# Side-chain replacements in a minibinder against a JAB domain-containing protein

The target was a JAB domain-containing protein from unclassified Elusimicrobiota.

Target sequence: MKSLIFEKSAWDHMVRSSEAGYPKEVCGLLFGKDGDGPVTKVEILSNVLDEKHAARLEALKAAGAVNLPENRMGRGGAFEFLIDPEEHYRKVTAAQKEGLDQTGLFHSHPDHPAQPSATDAAQPMLSGWSNIIVAVHQGKFKEARAFVRETENSAFQPQEIVVK

Starting binder sequence: MKLFRKLRQFFSAFIWLFRTKGFDPEILEEFLEIYEEYEKNRDKLSDDERKELDQLFDKIDIDPVREKLKKLR

In silico complex, binder last:
Amino acid sequence: MKSLIFEKSAWDHMVRSSEAGYPKEVCGLLFGKDGDGPVTKVEILSNVLDEKHAARLEALKAAGAVNLPENRMGRGGAFEFLIDPEEHYRKVTAAQKEGLDQTGLFHSHPDHPAQPSATDAAQPMLSGWSNIIVAVHQGKFKEARAFVRETENSAFQPQEIVVK
Amino acid sequence: MKLFRKLRQFFSAFIWLFRTKGFDPEILEEFLEIYEEYEKNRDKLSDDERKELDQLFDKIDIDPVREKLKKLR
């Protein structure tokens, strides 16, 4: 398994943004040159499940673009996230103009382990992307773990993170 | 191949967005430009790479997208 390498500034941006968003889930995209180099840029995205985006979430549901459990779990299940497809598209296309491609994505788990959930597994993603979960406990970074899958239906496999 | 990874990533992002049906006409134009680049460069991709990209398009109908853009312009 190939290690996931971060430049220090991209790593710090991801971690500090995850801490700053506590107790809410933060999510974002990882970018590197040609999709196979170190992660050099992290873009924070809106989490559409945040209550301030309620109108956008309803529009996405009405269009059939997302499928959420009807009774999203309360506090115990509150570590879920949802990416807005338009924001994703615009960030990916903007990065490609700079010679960067998405290498993965991340989201934070406030007060929960850095382990993937079933909802994490259902997010749209390409094979080979790194999926990073950043555990933030009581507002402070605890750990981050990376996972990769060969196909959309494969099990997540752990991936080593290296920060330079 | 780097061309394949770039195209796969772009097309996947567009297809996900296309399902929302409420996006700006400029996004359709960007897609058509990249799609035309893909068609011009198909011979630079392997058979397996072309099959994977073509499978992404099973989820949308490209010609109605082009016709919609013409009407908006």

All structures and binding outcomes below were predicted by computation, and none was measured.

Trial 1. F14Y added a hydroxyl to Phe14, which lay in the binder's first helix against target Tyr89. The variant ranked far lower than the starting design and was discarded. It could not be placed reliably on the target, suggesting that the site had little room for an extra polar group.

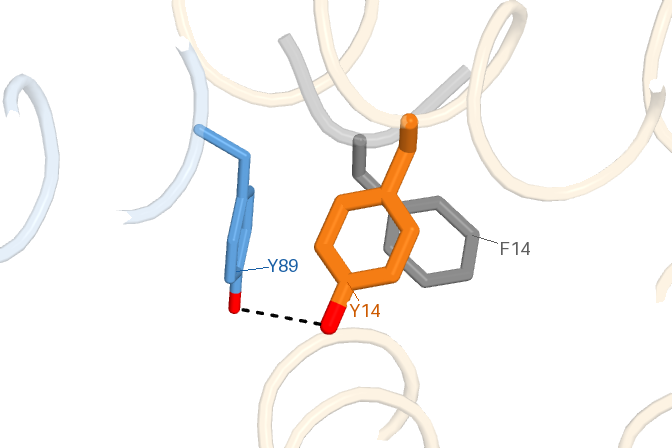
F14Y beside target Tyr89, with the old side chain gray, the new one orange and target residues blue. In every panel, a dashed line is a polar contact in that particular model; some don't hold up in repeat predictions, and the text doesn't count them.

Trial 2. R8E reversed the charge of first-helix Arg8, which only grazed target Leu126. The replacement was predicted to destabilize the complex and was not kept. Glu8 made no lasting contact, and the binder shifted, losing hydrogen bonds to target Asp34, Gln96 and Gln102 while gaining contacts elsewhere. A negative charge may have been unwelcome near the target's acidic residues.

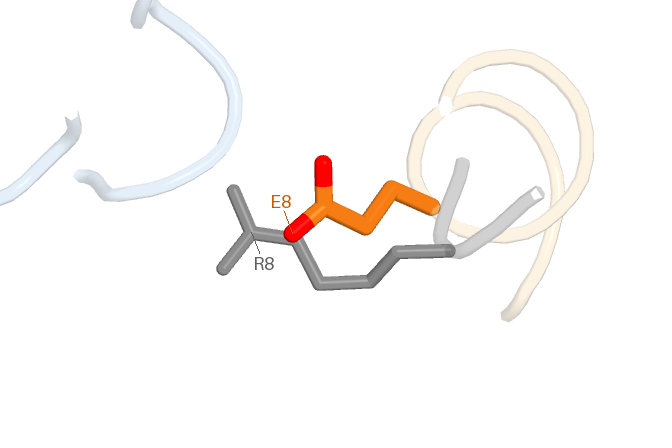
R8E, with the old binder laid onto the new pose and no target residue near enough to draw.

Trial 3. F14V and L17K shrank the side chain at target Tyr89 and put a charge in place of Leu17, which rested against target Pro85, Glu86 and Tyr89. The pair ranked far lower, leaving the working design unchanged. No dependable binding arrangement emerged. Either replacement could have disrupted the nonpolar cover over Tyr89.

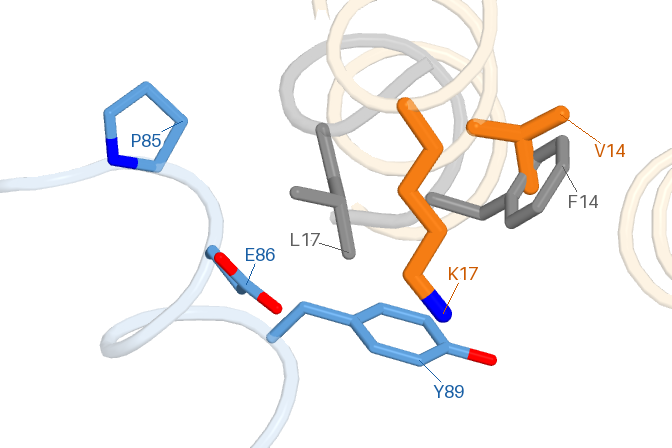
F14V and L17K near target Pro85, Glu86 and Tyr89.

Trial 4. R5N shortened first-helix Arg5, which formed a salt bridge with target Asp36 and a hydrogen bond to the backbone of target Asp34. This variant ranked higher and became the working design. Asn5 kept the backbone bond without the salt bridge, while binder Gln9 gained a hydrogen bond to target Asp101 and binder Phe10 reached target Val92. The smaller side chain may have let the helix settle more favorably.

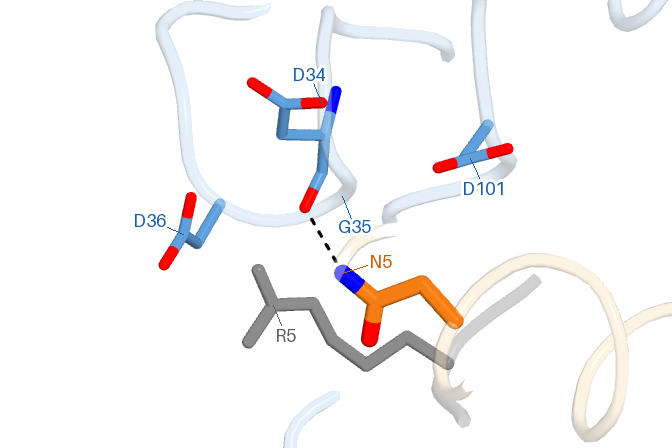
R5N near target Asp34, Gly35, Asp36 and Asp101.

Trial 5. R8Y was combined with E52D. Arg8 now lay against target Leu126 and hydrogen-bonded to the backbone and side chain of target Ser127, which Glu52 in the binder's third helix brushed. The combination ranked lower and was dropped. Tyr8 retained the Leu126 contact but not the hydrogen bonds, and Asp52 had no persistent partner. Weaker anchoring to the target's Ser127 loop was a plausible cause.

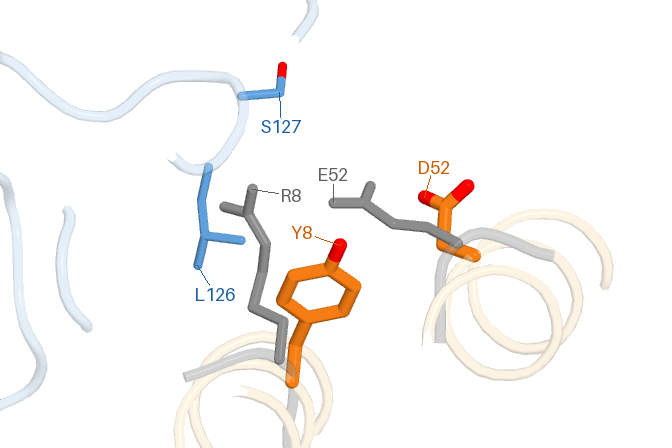
R8Y and E52D beside target Leu126 and Ser127.

Trial 6. Q9N and W16Q altered the first helix. Gln9 touched target Val92 and hydrogen-bonded to target Gln96, Asp101 and the Gln102 backbone, while Trp16 covered target Ala65, Pro85 and Pro124. The ranking was essentially unchanged, and neither replacement was adopted. Asn9 kept the Asp101 and Gln102 bonds and added one to target Trp129, whereas Gln16 only skimmed Pro85. A gain at one position may have offset a loss at the other.

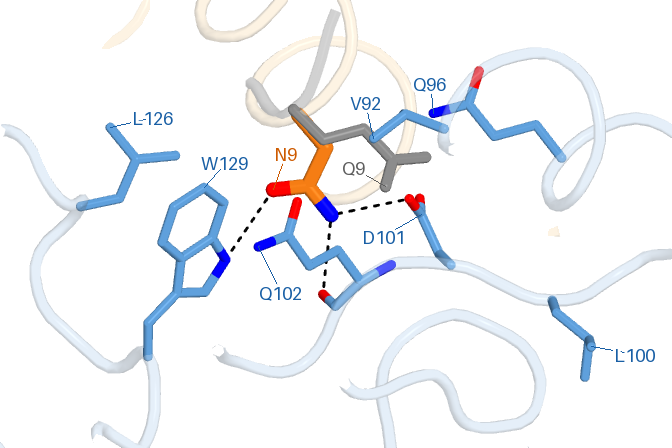
Q9N among target Val92, Gln96, Asp101, Gln102 and Trp129.

Trial 7. Q9N, at the same polar site, was paired with S12F, which enlarged a first-helix serine touching target Leu126. Together they were predicted to stabilize the complex, and both entered the working design. Asn9 again bonded to target Asp101, Gln102 and Trp129, and Phe12 spread across target His88, Pro124, Met125, Leu126 and Trp129. The ring probably filled a largely nonpolar hollow, although its contribution was not isolated.

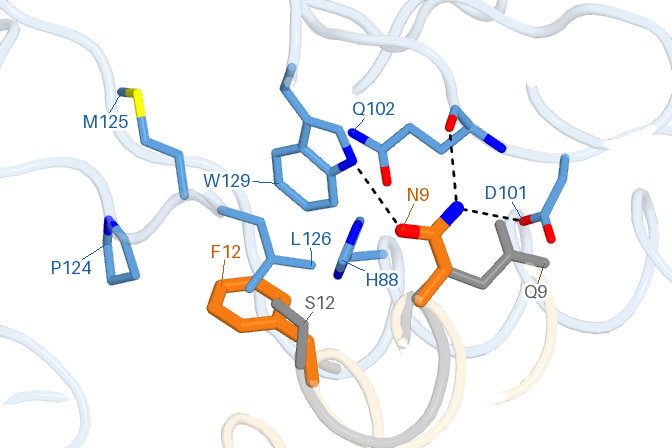
Q9N and S12F near target His88, Asp101, Gln102, Pro124, Met125, Leu126 and Trp129.

Trial 8. F10L removed a first-helix ring lying against target Tyr89 and Thr93, and E52D shortened the glutamate at the edge of target Ser127. The variant ranked lower and was set aside. Leu10 reached Tyr89 but not Thr93, and Asp52 again lacked a stable contact. Leucine may have been too small to span this stretch of target helix.

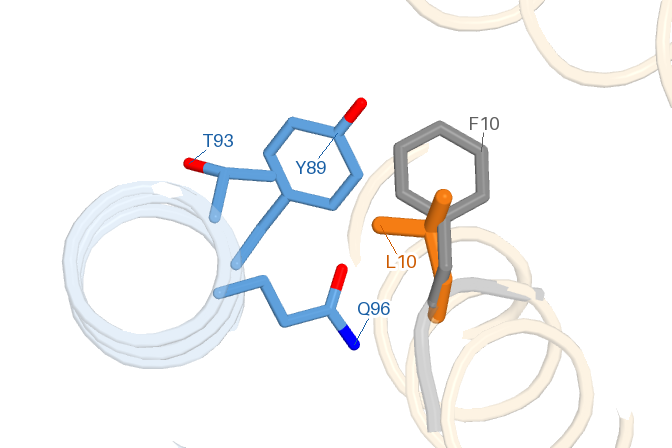
F10L beside target Tyr89, Thr93 and Gln96.

Trial 9. F10L was tried with I27A, which trimmed an isoleucine in the binder's second helix that touched target Tyr89 and Arg90. Predicted to destabilize the complex, this pair was also rejected. Leu10 contacted target Gln96 instead of Tyr89 and Thr93, and Ala27 fell short of the target. Both replacements withdrew cover from Tyr89, which likely explained the decline.

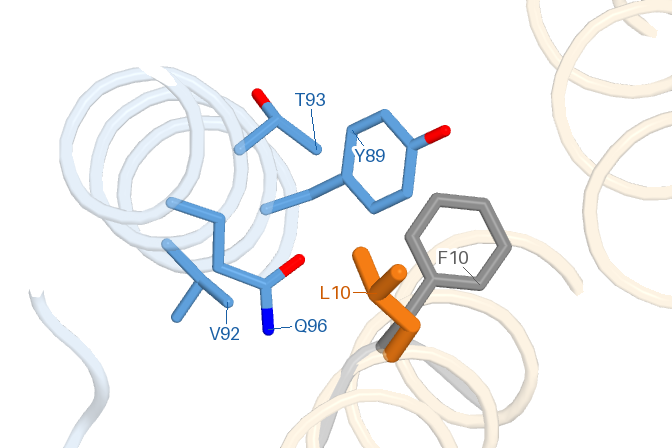
F10L near target Tyr89, Val92, Thr93 and Gln96.

Trial 10. R8P replaced the arginine bonded to target Ser127, and L17Y enlarged the leucine against target Pro85, Glu86 and Tyr89. The result ranked far lower, so the working design stood. The binder's position on the target was uncertain. Proline, lacking a backbone NH, could have distorted the first helix, and tyrosine could have crowded the interface.

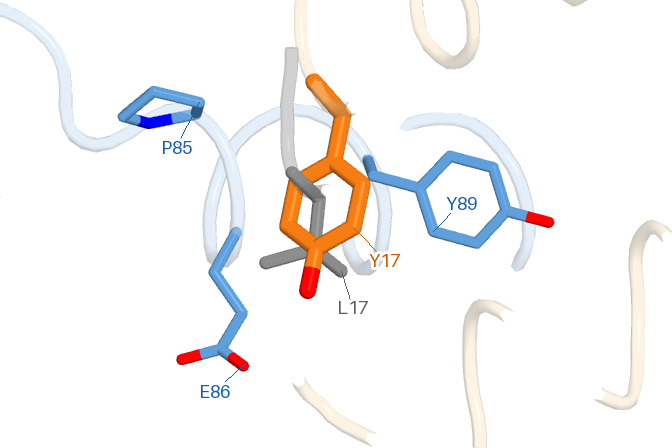
L17Y beside target Pro85, Glu86 and Tyr89.

Trial 11. R19K changed a first-helix arginine bonded to the backbone of target Gly64, and L56F enlarged a third-helix leucine in slight contact with target Leu126. The variant ranked higher, and both replacements were carried forward. Lys19 lost the hydrogen bond and merely brushed target Ala63, while Phe56 settled against Leu126. Fuller burial of that leucine seemed the likelier source of the gain, though neither replacement was tested alone.

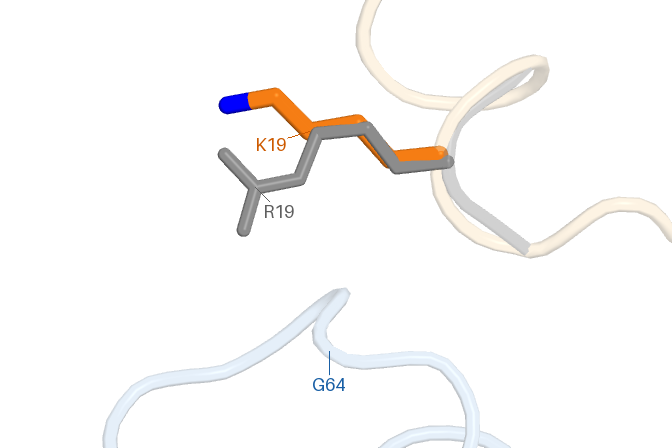
R19K near target Gly64.

Trial 12. F14I exchanged the ring at target Tyr89 for a branched side chain, and K19Y replaced the lysine skimming target Ala63. These replacements were predicted to destabilize the complex and were not retained. Both new residues kept their predecessors' partners, but binder Trp16 left target Ile83 and His88 for Ala65. As in the earlier trials at position 14, phenylalanine may have fitted Tyr89 more closely than its substitute.

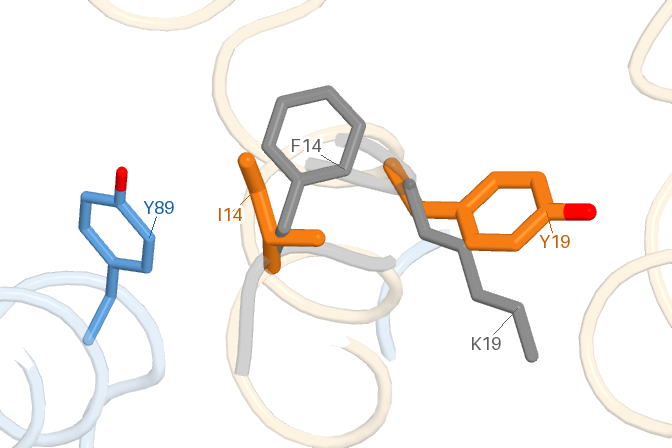
F14I and K19Y, with target Tyr89.

Trial 13. F31V shrank second-helix Phe31, which had no consistent contact with the target. The variant ranked lower and was discarded. Val31 also stayed clear of the target, so the contacts did not explain the result. The larger ring may have supported the binder's own fold.

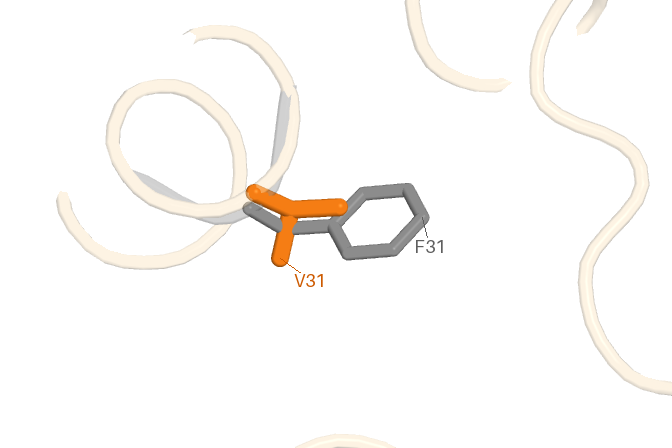
F31V, with no target residue near enough to draw.

Trial 14. K6N replaced first-helix Lys6, whose backbone hydrogen-bonded to target Gln96 and Asp101, and R8L replaced the arginine at target Leu126 and Ser127. This pair ranked far lower and went no further. No trustworthy model of the complex was obtained. Leucine could not supply arginine's hydrogen bonds, and asparagine may have weakened the helix, but their effects could not be separated.

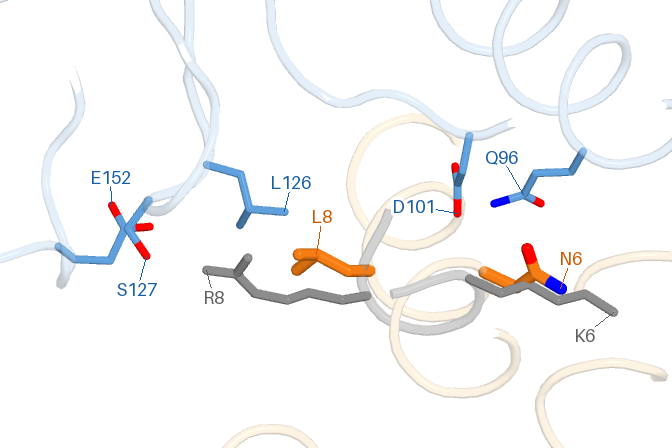
K6N and R8L, laid onto the earlier design's pose, near target Gln96, Asp101, Leu126, Ser127 and Glu152.

Trial 15. R8M removed the charged tip that bonded to target Ser127, and L17A cut back the leucine spanning target Pro85, Glu86 and Tyr89. The variant was predicted to destabilize the complex, and the working design was retained. Met8 touched only Leu126, Ala17 touched only Tyr89, and binder Lys6 and Asn9 lost their hydrogen bonds to target Asp101. Both polar anchoring and nonpolar packing appeared to suffer.

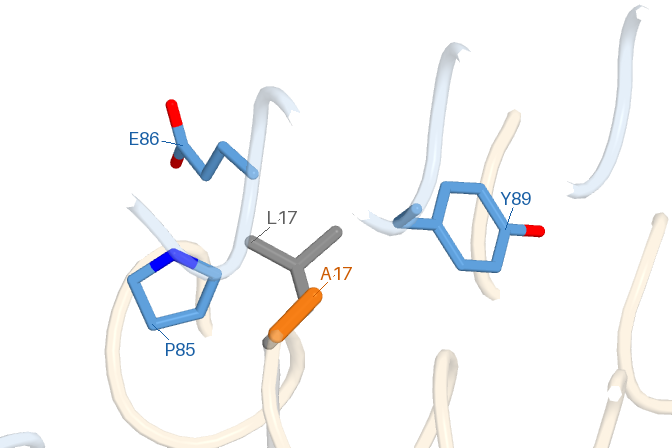
L17A beside target Pro85, Glu86 and Tyr89.

Trial 16. F12N replaced the ring nestled among target His88, Pro124, Met125, Leu126 and Trp129, and T20I replaced a first-helix threonine against target Leu60, Ala65 and Pro85. The ranking hardly moved, and neither was adopted. Asn12 reached only Leu126, Ile20 kept threonine's partners, and binder Trp16 traded target Ile83, His88 and Pro124 for Ala65 and Val66. Isoleucine's more nonpolar surface or these rearrangements may have compensated for the lost ring.

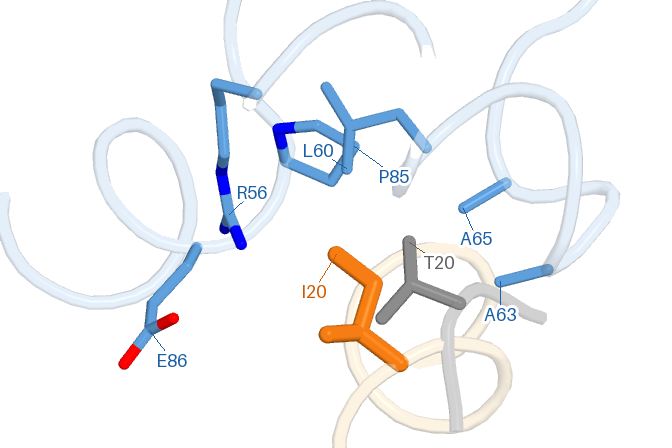
T20I near target Arg56, Leu60, Ala63, Ala65, Pro85 and Glu86.

The best design came from trial 11 and carried R5N, Q9N, S12F, R19K and L56F. It ranked far higher than the starting design, and its interface was predicted with confidence.

Final binder sequence: MKLFNKLRNFFFAFIWLFKTKGFDPEILEEFLEIYEEYEKNRDKLSDDERKELDQFFDKIDIDPVREKLKKLR

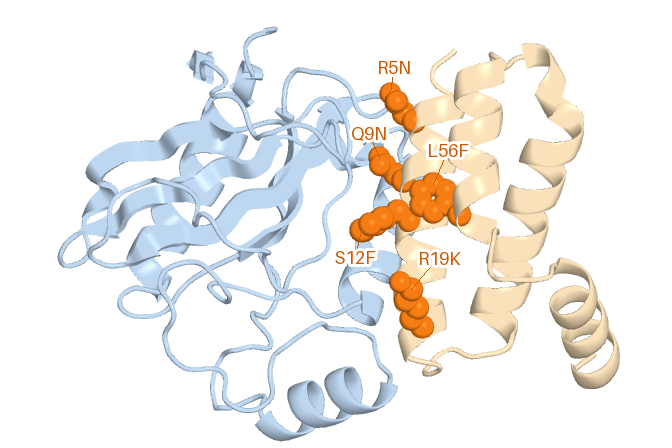
The final complex, with the target pale blue, the binder pale orange and the side chains that differ from the start as orange spheres.

The predictions favored a binder whose first helix carried most of the interface. Target Tyr89 was central, surrounded by binder Phe10, Ala13, Phe14, Leu17 and Ile27 and hydrogen-bonded by Glu30. The favored design also placed phenylalanines at binder positions 12 and 56 against target Leu126, with Trp16 and Thr20 beside target Pro85. Phe12 and Trp16 could each be lost without a clear penalty, though only alongside another replacement.

At the polar end, the predictions favored asparagine at binder position 5 for the target's Asp34 backbone, arginine at 8 for target Ser127, and asparagine at 9 for target Asp101, Gln102 and Trp129. They argued against tyrosine at binder position 14, glutamate at 8 and valine at 31, each tested alone. Every other variant that altered binder Arg8, Phe10, Phe14 or Leu17 also ranked lower, although those results came from paired replacements.